The starting design is a 119-residue nanobody that sits against a DUF1653 domain-containing protein from Eubacteriales, using all three of its CDR loops. Every structure and binding outcome described here is a computational prediction, and none is an experimental measurement.

The target, possibly one domain of the full protein: MPLSLVTKHYQPLERYILEPTYYLNDVKTVFKYENGTKTGEVQGYKYLVTNIDTFEQIEVFVSGTTPLIEPCKLVEFQEKGEKVFVEFENAVIKPFYSERDHEIKDSIKADKITLVEA

The starting nanobody: EVQLVESGGGVVQPGGSLRLSCAASGFTFRKEAMYWYRQAAGIERELIASIGVFDTTIYVDSVKGRFTISRDNSENTMYLQMNSLRAEDTGLYYCATELYLGGRKVNVWGQGTLVTVSS

Predicted complex (target, then binder):
């Protein structure tokens, strides 16, 4: 169930998830689209993360050209059993309808992703 | 107080090399992506290289293969090794980072170091 079903506007994520610590599962590059066609220009990155307390997974978009970590490097950490822990600055959430999945999902974005060290 | 201080600029001949340094203080250096920008006379600053928290490096096409960005987290210092320098590389070189201070994103810049490539 989407966390933000009760509103049509972006809201602070902290209103729905208090002081979350996440571990990073995946990083995906997001490219800009022009007229429905993917360009080679990077818009930013989507970070698939797991809340360590609730085990809910969310996907957070952060704009920019430089990722926190390359996907292949993250895989290397995962193969060694090492987790990358992160937090987000000014995360906000808004519901949207996914035509692909035929369901309401959360759109989450943040100003910055920051490494959290144990 | 957050501070970035560039050094290592100078005058070199075409084909020469220089190594720039950026000493950082006032924030947790190893937790931040770091950037090199350059500014030639009469144009806006351009991003030329970046290095991420896990040493992911990204270069613009005009410097790929000639410039190498690196970092030393134990010295809180970022470097730019510039080889095969060309006249078009002449400009003021800045290091930069983005921090989250007081609830907002803040760009932090050094004062710049001048690189002149001339015969």
């Amino acid at each position: 169930m989407p966390l933000s079903l009760v509103t049509k506007h972006y809201q602070p994520l902290e209103r729905y998830i208090l002081e979350p610590t996440y571990y990073l599962n995946d990083v995906k590059t997001v490219f800009k689209y022009e007229n429905g066609t993917k360009t080679g220009e990077v818009q930013g990155y989507k970070y698939l993360v797991t809340n360590i307390d609730t085990f809910e997974q969310i996907e957070v978009f952060v704009s920019g050209t430089t990722p926190l970590i390359e996907p292949c490097k993250l895989v290397e950490f995962q193969e060694k059993g090492e987790k990358v822990f992160v937090e987000f600055e000014n995360a906000v959430i808004k519901p949207f309808y996914s035509e692909r999945d035929h369901e309401i999902k959360d759109s989450i974005k943040a100003d910055k992703i920051t490494l959290v060290e144990a | 107080e957050v501070q970035l201080v560039e050094s290592g600029g100078g005058v070199v001949q075409p084909g020469g090399s220089l190594r720039l340094s950026c000493a950082a203080s006032g924030f947790t250096f190893r937790k931040e992506a770091m950037y090199w920008y350059r500014q030639a006379a009469g144009i806006e600053r351009e991003l030329i290289a970046s290095i991420g928290v896990f040493d992911t490096t990204i270069y613009v096409d005009s410097v790929k293969g000639r410039f190498t960005i690196s970092r030393d987290n134990s010295e809180n210092t970022m470097y730019l090794q510039m080889n095969s320098l060309r006249a078009e590389d002449t400009g003021l070189y800045y290091c930069a980072t983005e921090l989250y201070l007081g609830g907002r994103k803040v760009n932090v810049w050094g004062q710049g170091t001048l690189v002149t490539v001339s015969s």

Residues are numbered sequentially along each chain, with no antibody numbering scheme. In the nanobody's CDR2, V53 and F54 meet a hydrophobic patch formed by the target's L68, I69, F77, V84 and L115, while S50, T56 and I58 lie along the target loop that includes T66, P67 and E70. CDR1 supplies salt bridges, from R30 to target E117 and from E32 to target K112. In CDR3, Y100 rests against the target's strand residues E89 and D111.

What does K105N do in the nanobody's CDR3?

Predicted binding is essentially unchanged. The lysine lies against target D111, whereas the shorter, neutral asparagine hydrogen-bonds to that residue's backbone. Elsewhere, binder T56 loses contact with target P67. A positive charge seems dispensable here, and the starting sequence remains the working design, the one on which the next variant is built.

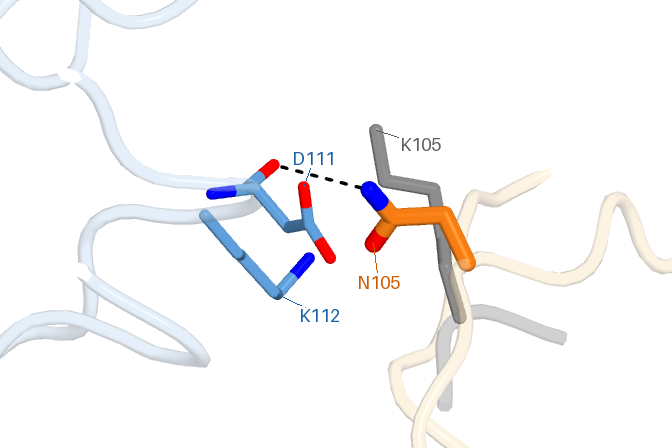
K105N beside target D111 and K112, with the old side chain in gray, the new one in orange and target residues in blue. These views use one predicted model apiece and draw its polar contacts as dashes; only those that persist from model to model count as bonds in the text.

How does V53K in CDR2 fare?

Predicted affinity falls. Valine nestles against target L68 and L115, and the lysine variant cannot be placed on the target with confidence. A long, charged side chain is probably costly to bury between leucines, which offer nothing to replace the water it sheds. V53 stays.

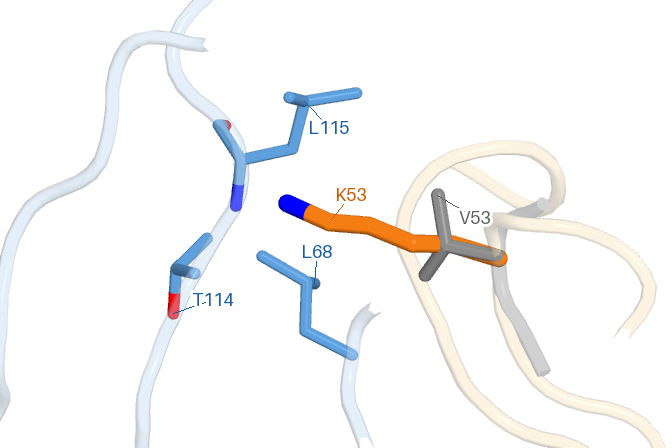
V53K overlaid on the working design's pose, with target L68, T114 and L115.

What happens with Y100N in CDR3?

This variant is a poorer predicted binder and is set aside. Tyrosine spreads its ring against target E89 and D111, while asparagine yields no reliable binding arrangement. The smaller, more polar side chain may provide too little packing surface.

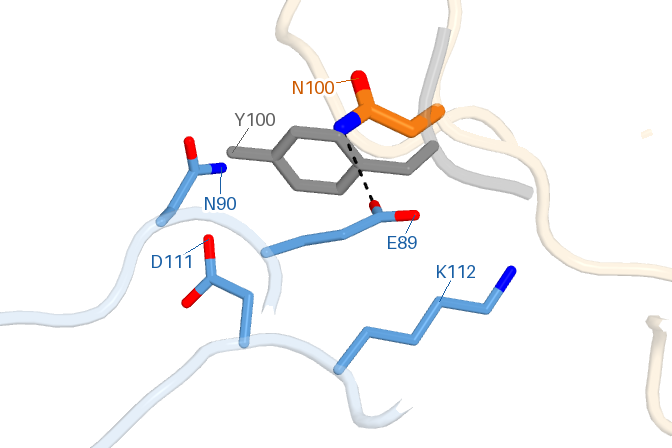
Y100N near target E89, N90, D111 and K112.

What is the effect of S50T in CDR2?

Predicted affinity holds about level. Serine hydrogen-bonds to target T66, and threonine, with its extra methyl group, packs against that residue instead. Binder T56 also loses its contact with target P67. The exchange appears roughly even, and the working design keeps serine.

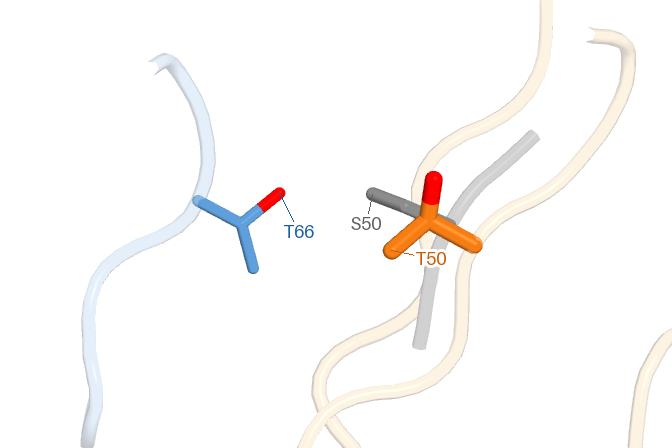
S50T next to target T66.

How does the design respond to E32D in CDR1?

Predicted binding is reduced. Glutamate forms a salt bridge with K112 on a target strand, and with aspartate the nanobody's placement becomes uncertain. Aspartate has the same charge but is one methylene shorter, which suggests that reach matters here. E32 is retained.

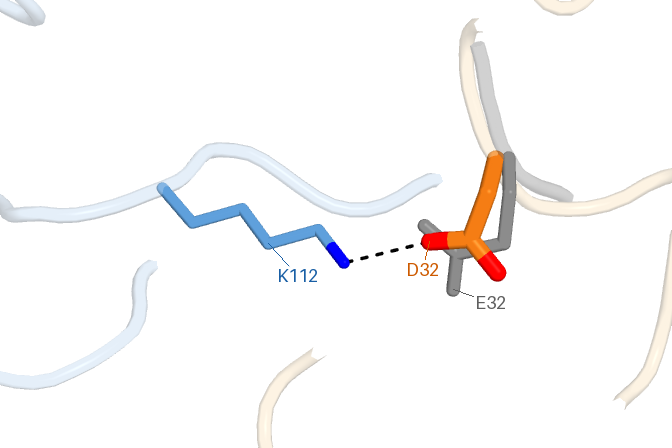
E32D with target K112.

What comes of R30H, also in CDR1?

There is little change in predicted binding. Arginine lies against target E117 and forms a salt bridge with it, while histidine makes a hydrogen bond to the same loop residue. A polar partner for this carboxylate may be enough, even without a full charge. The working design continues with R30.

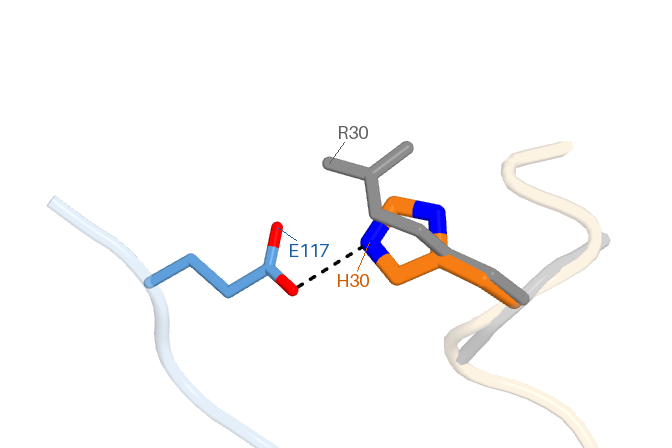
R30H with target E117.

What does T56V do in CDR2?

Predicted affinity increases, and the substitution joins the working design. Both threonine and valine touch target P67 and E70, so the contacts alone do not explain the gain. Valine has nearly the same shape with a methyl in place of the hydroxyl, which plausibly suits the proline ring and the nonpolar stem of the glutamate.

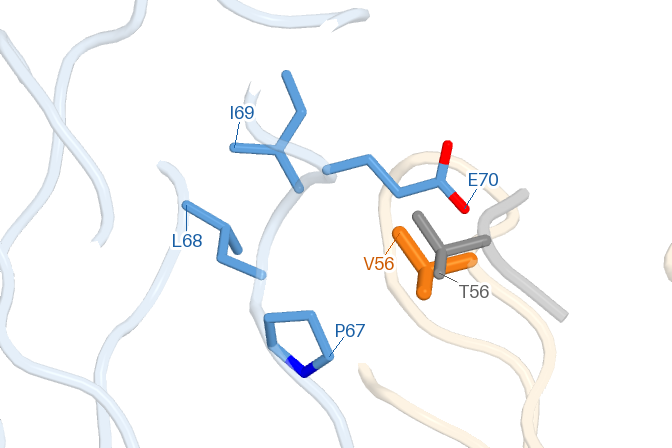
T56V alongside target P67, L68, I69 and E70.

With V56 in place, how does A33N in CDR1 fare?

It is predicted to boost binding. Alanine makes no consistent contact with the target, whereas the longer asparagine reaches target T66 and rests against it, perhaps filling a gap beside this loop. The working design now carries T56V and A33N.

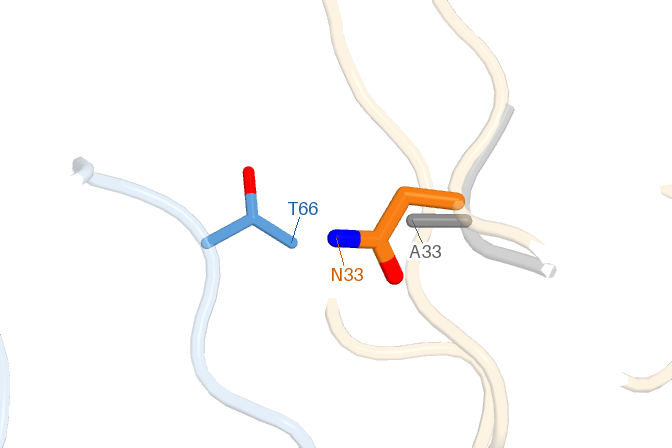
A33N next to target T66.

What happens with F54M in CDR2?

Predicted affinity falls sharply. Phenylalanine fits among target L68, I69, F77, V84 and L115, and methionine keeps these neighbors except for L68. Farther away, binder K31 loses contact with target E117, and a backbone hydrogen bond that the working design makes from G103 to target N90 disappears.

Since methionine is also hydrophobic, the ring's broad, rigid shape is probably what matters, possibly by helping to seat the other loops. F54 is kept.

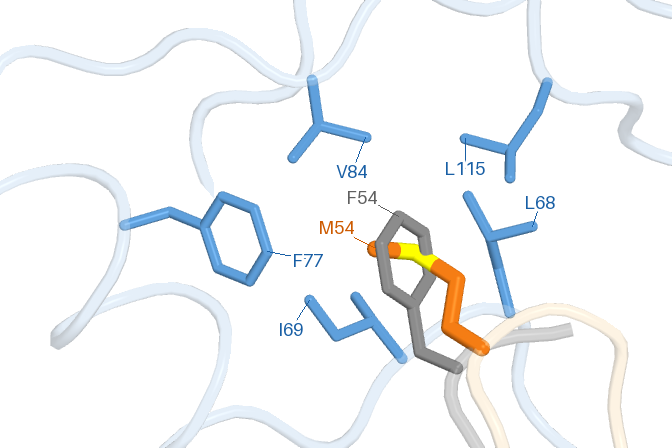
F54M among target L68, I69, F77, V84 and L115.

What is the effect of G52N in CDR2?

Predicted binding is greatly reduced, so glycine stays. G52 only grazes target T66, and the asparagine variant has no dependable modelled complex. There may be no room for a side chain so near the target loop, or CDR2 may need a backbone shape that glycine adopts most easily.

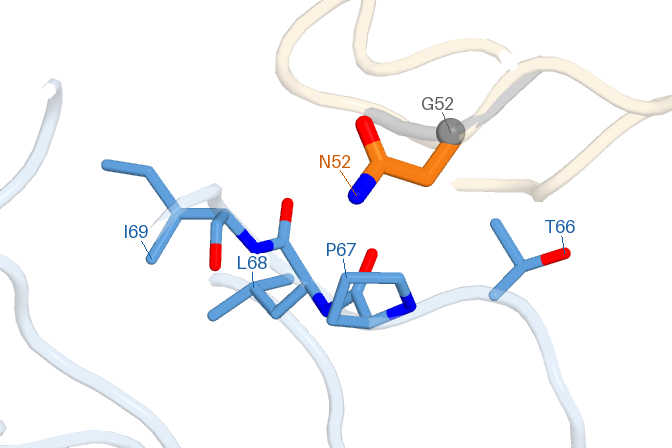
G52N overlaid on the working design's pose, with target T66, P67, L68 and I69.

What does G52M do at the same position?

The result is a much poorer predicted binder than the working design, and it is dropped. In place of glycine's light touch on target T66, there is again no trustworthy placement. Polar and hydrophobic replacements both fare badly, pointing to space or backbone geometry as the likely constraint.

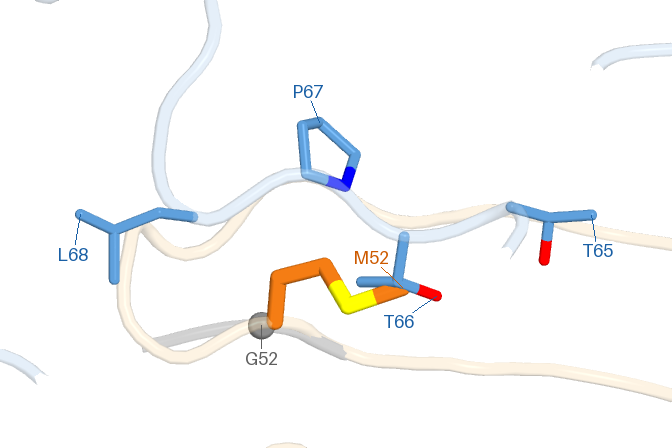
G52M overlaid on the working design's pose, with target T65, T66, P67 and L68.

How does the design respond to E32T in CDR1?

Predicted affinity decreases steeply. The variant settles into no clear position, so its contacts cannot be read. Threonine lacks both the charge and the length that glutamate brings to its salt bridge with target K112, which could account for the size of the loss. E32 remains.

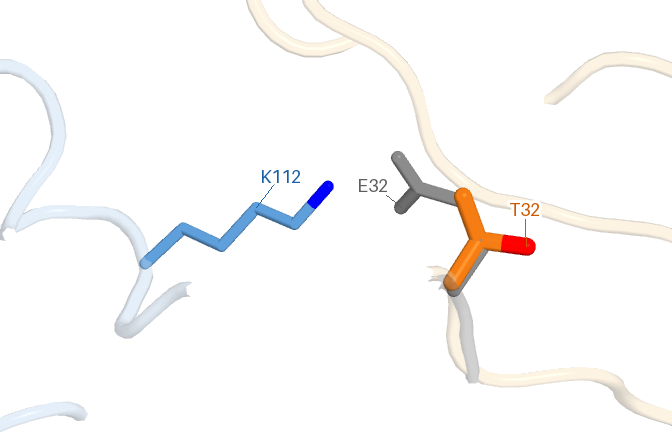
E32T overlaid on the working design's pose, with target K112.

What comes of Y100F in CDR3?

Predicted binding is about the same. In the working design, tyrosine now touches target K112 as well as E89 and D111, and phenylalanine does likewise. The hydroxyl therefore seems to add little beyond what the ring provides. The substitution is not carried forward.

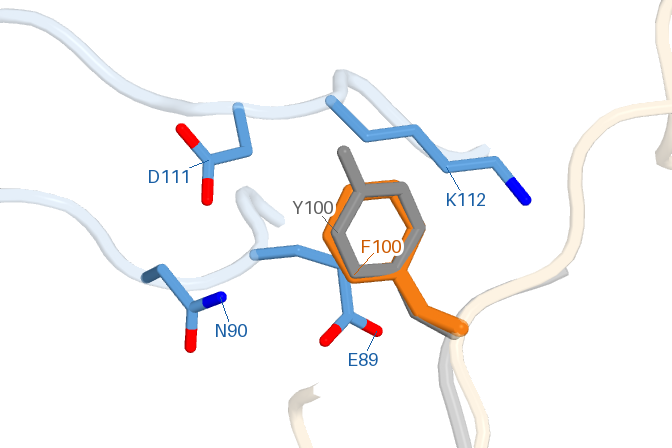
Y100F near target E89, N90, D111 and K112.

How does Y35N in CDR1 fare?

It is predicted to diminish binding, and Y35 is retained. Tyrosine just brushes target T66, while asparagine has no lasting contact with the target. In CDR3, K105 comes to rest against target D111, but G103 loses its backbone hydrogen bond to target N90. These shifts in another loop suggest that the large ring helps support the shape of the binding surface.

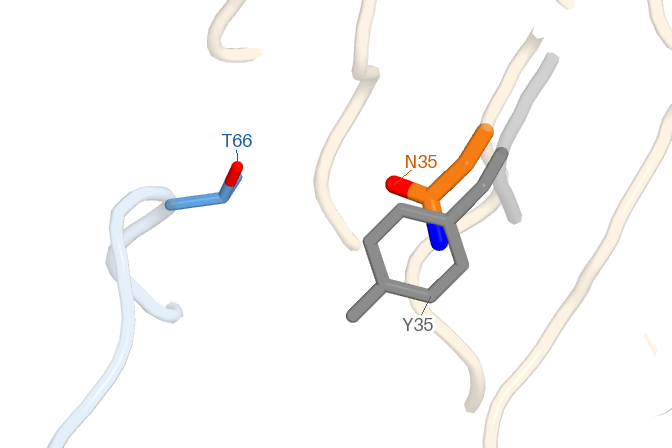
Y35N with target T66.

What happens with Y100D in CDR3?

Predicted affinity falls a long way, and the variant is discarded. Tyrosine's contacts with target E89, D111 and K112 give way to an uncertain placement. Aspartate removes the ring and would put a negative charge beside the target's acidic residues, so repulsion probably compounds the loss of packing.

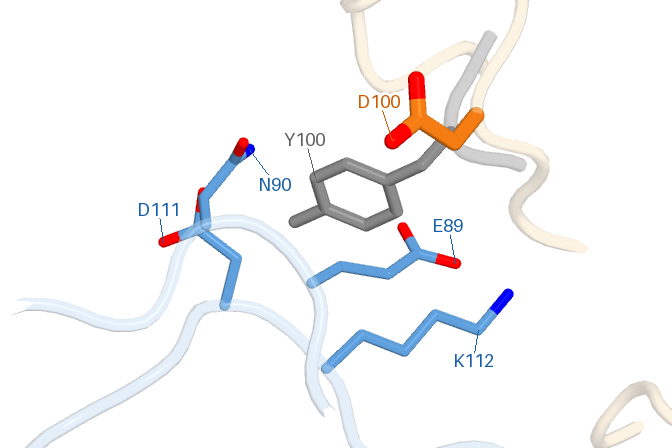
Y100D near target E89, N90, D111 and K112.

What does G103S do in CDR3?

It leaves predicted binding practically unchanged. Serine preserves glycine's hydrogen bond to target N90, which runs through the backbone and needs no particular side chain. There appears to be room for a small residue here, though the working design keeps glycine.

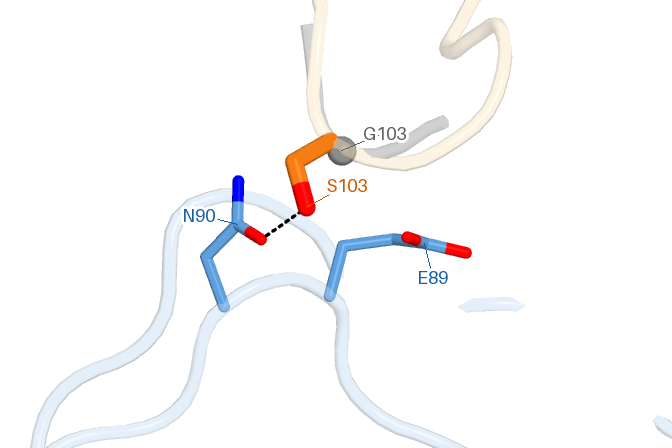
G103S beside target E89 and N90.

What is the effect of E32Q in CDR1?

Predicted affinity decreases, so glutamate stays. Glutamine is long enough to reach target K112, but it makes a neutral hydrogen bond in place of the salt bridge. Taken with the aspartate and threonine variants, this suggests that the position needs length and negative charge together.

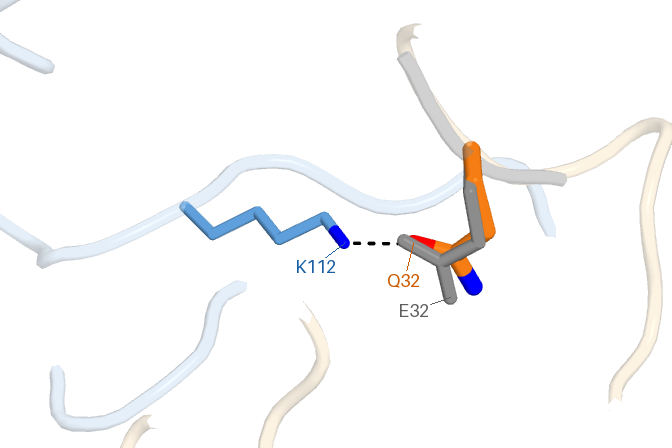
E32Q with target K112.

How does Y100I in CDR3 fare?

Predicted binding is improved, and isoleucine enters the working design. It keeps tyrosine's contacts with target E89 and K112 but gives up D111. Binder K105 now lies against target D111 and hydrogen-bonds to its backbone, and binder N33 gains a hydrogen bond to the backbone of target T66. Binder R30 loses its packing against target E117 while keeping the salt bridge.

A compact hydrophobic side chain may let the surrounding loops settle more favorably. Across the variants at this position, nonpolar surface seems to be what counts, and it need not be aromatic.

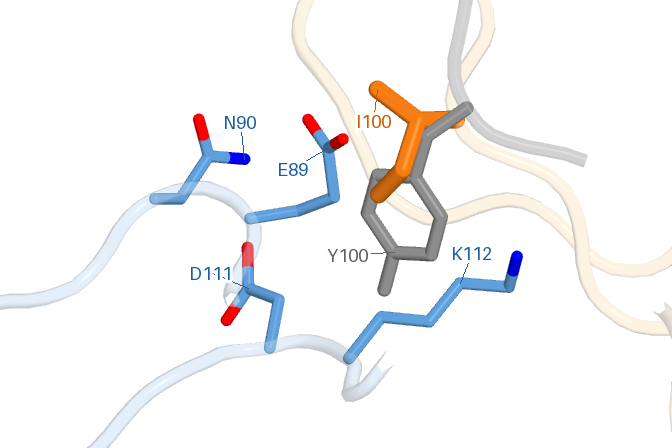
Y100I near target E89, N90, D111 and K112.

Which design ranks highest overall?

The nanobody carrying A33N, T56V and Y100I does. It is a far better predicted binder than the starting design, although its interface is modelled with only moderate confidence.

Its sequence: EVQLVESGGGVVQPGGSLRLSCAASGFTFRKENMYWYRQAAGIERELIASIGVFDVTIYVDSVKGRFTISRDNSENTMYLQMNSLRAEDTGLYYCATELILGGRKVNVWGQGTLVTVSS

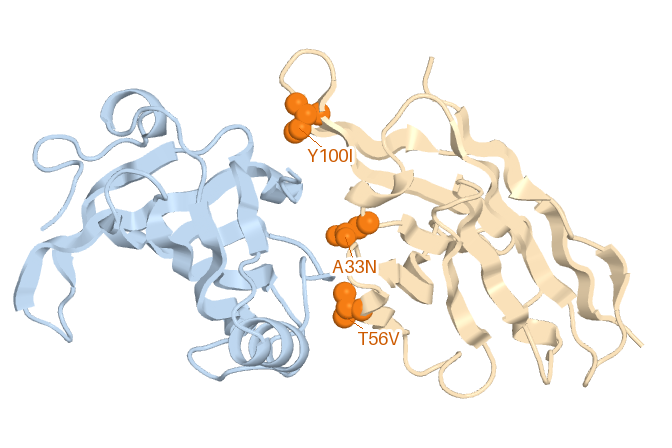
The whole final complex, with the target in pale blue, the nanobody in pale orange and the side chains of N33, V56 and I100 as orange spheres.

What does this target want from a binder?

The predictions favor a nonpolar CDR2, with the ring of F54 in the target patch of L68, I69, F77, V84 and L115, valine at 53 beside it, and valine at 56 against target P67 and E70. Around target T66, they favor glycine at binder position 52, asparagine at 33 and tyrosine at 35, with serine or threonine at 50. Along the target's strands, they favor a glutamate at binder position 32 that can reach target K112, and a hydrophobic residue at 100, where isoleucine is the best of those tried. Binder positions 30, 103 and 105 each tolerate a substitution that keeps a polar contact with the same target residue.

The changes predicted to weaken binding, and so best avoided, are a positive charge at 53, a flexible chain in place of the ring at 54, a sizable side chain at 52, a shorter or neutral residue at 32, and a small polar residue at 35 or 100, especially an acidic one at 100.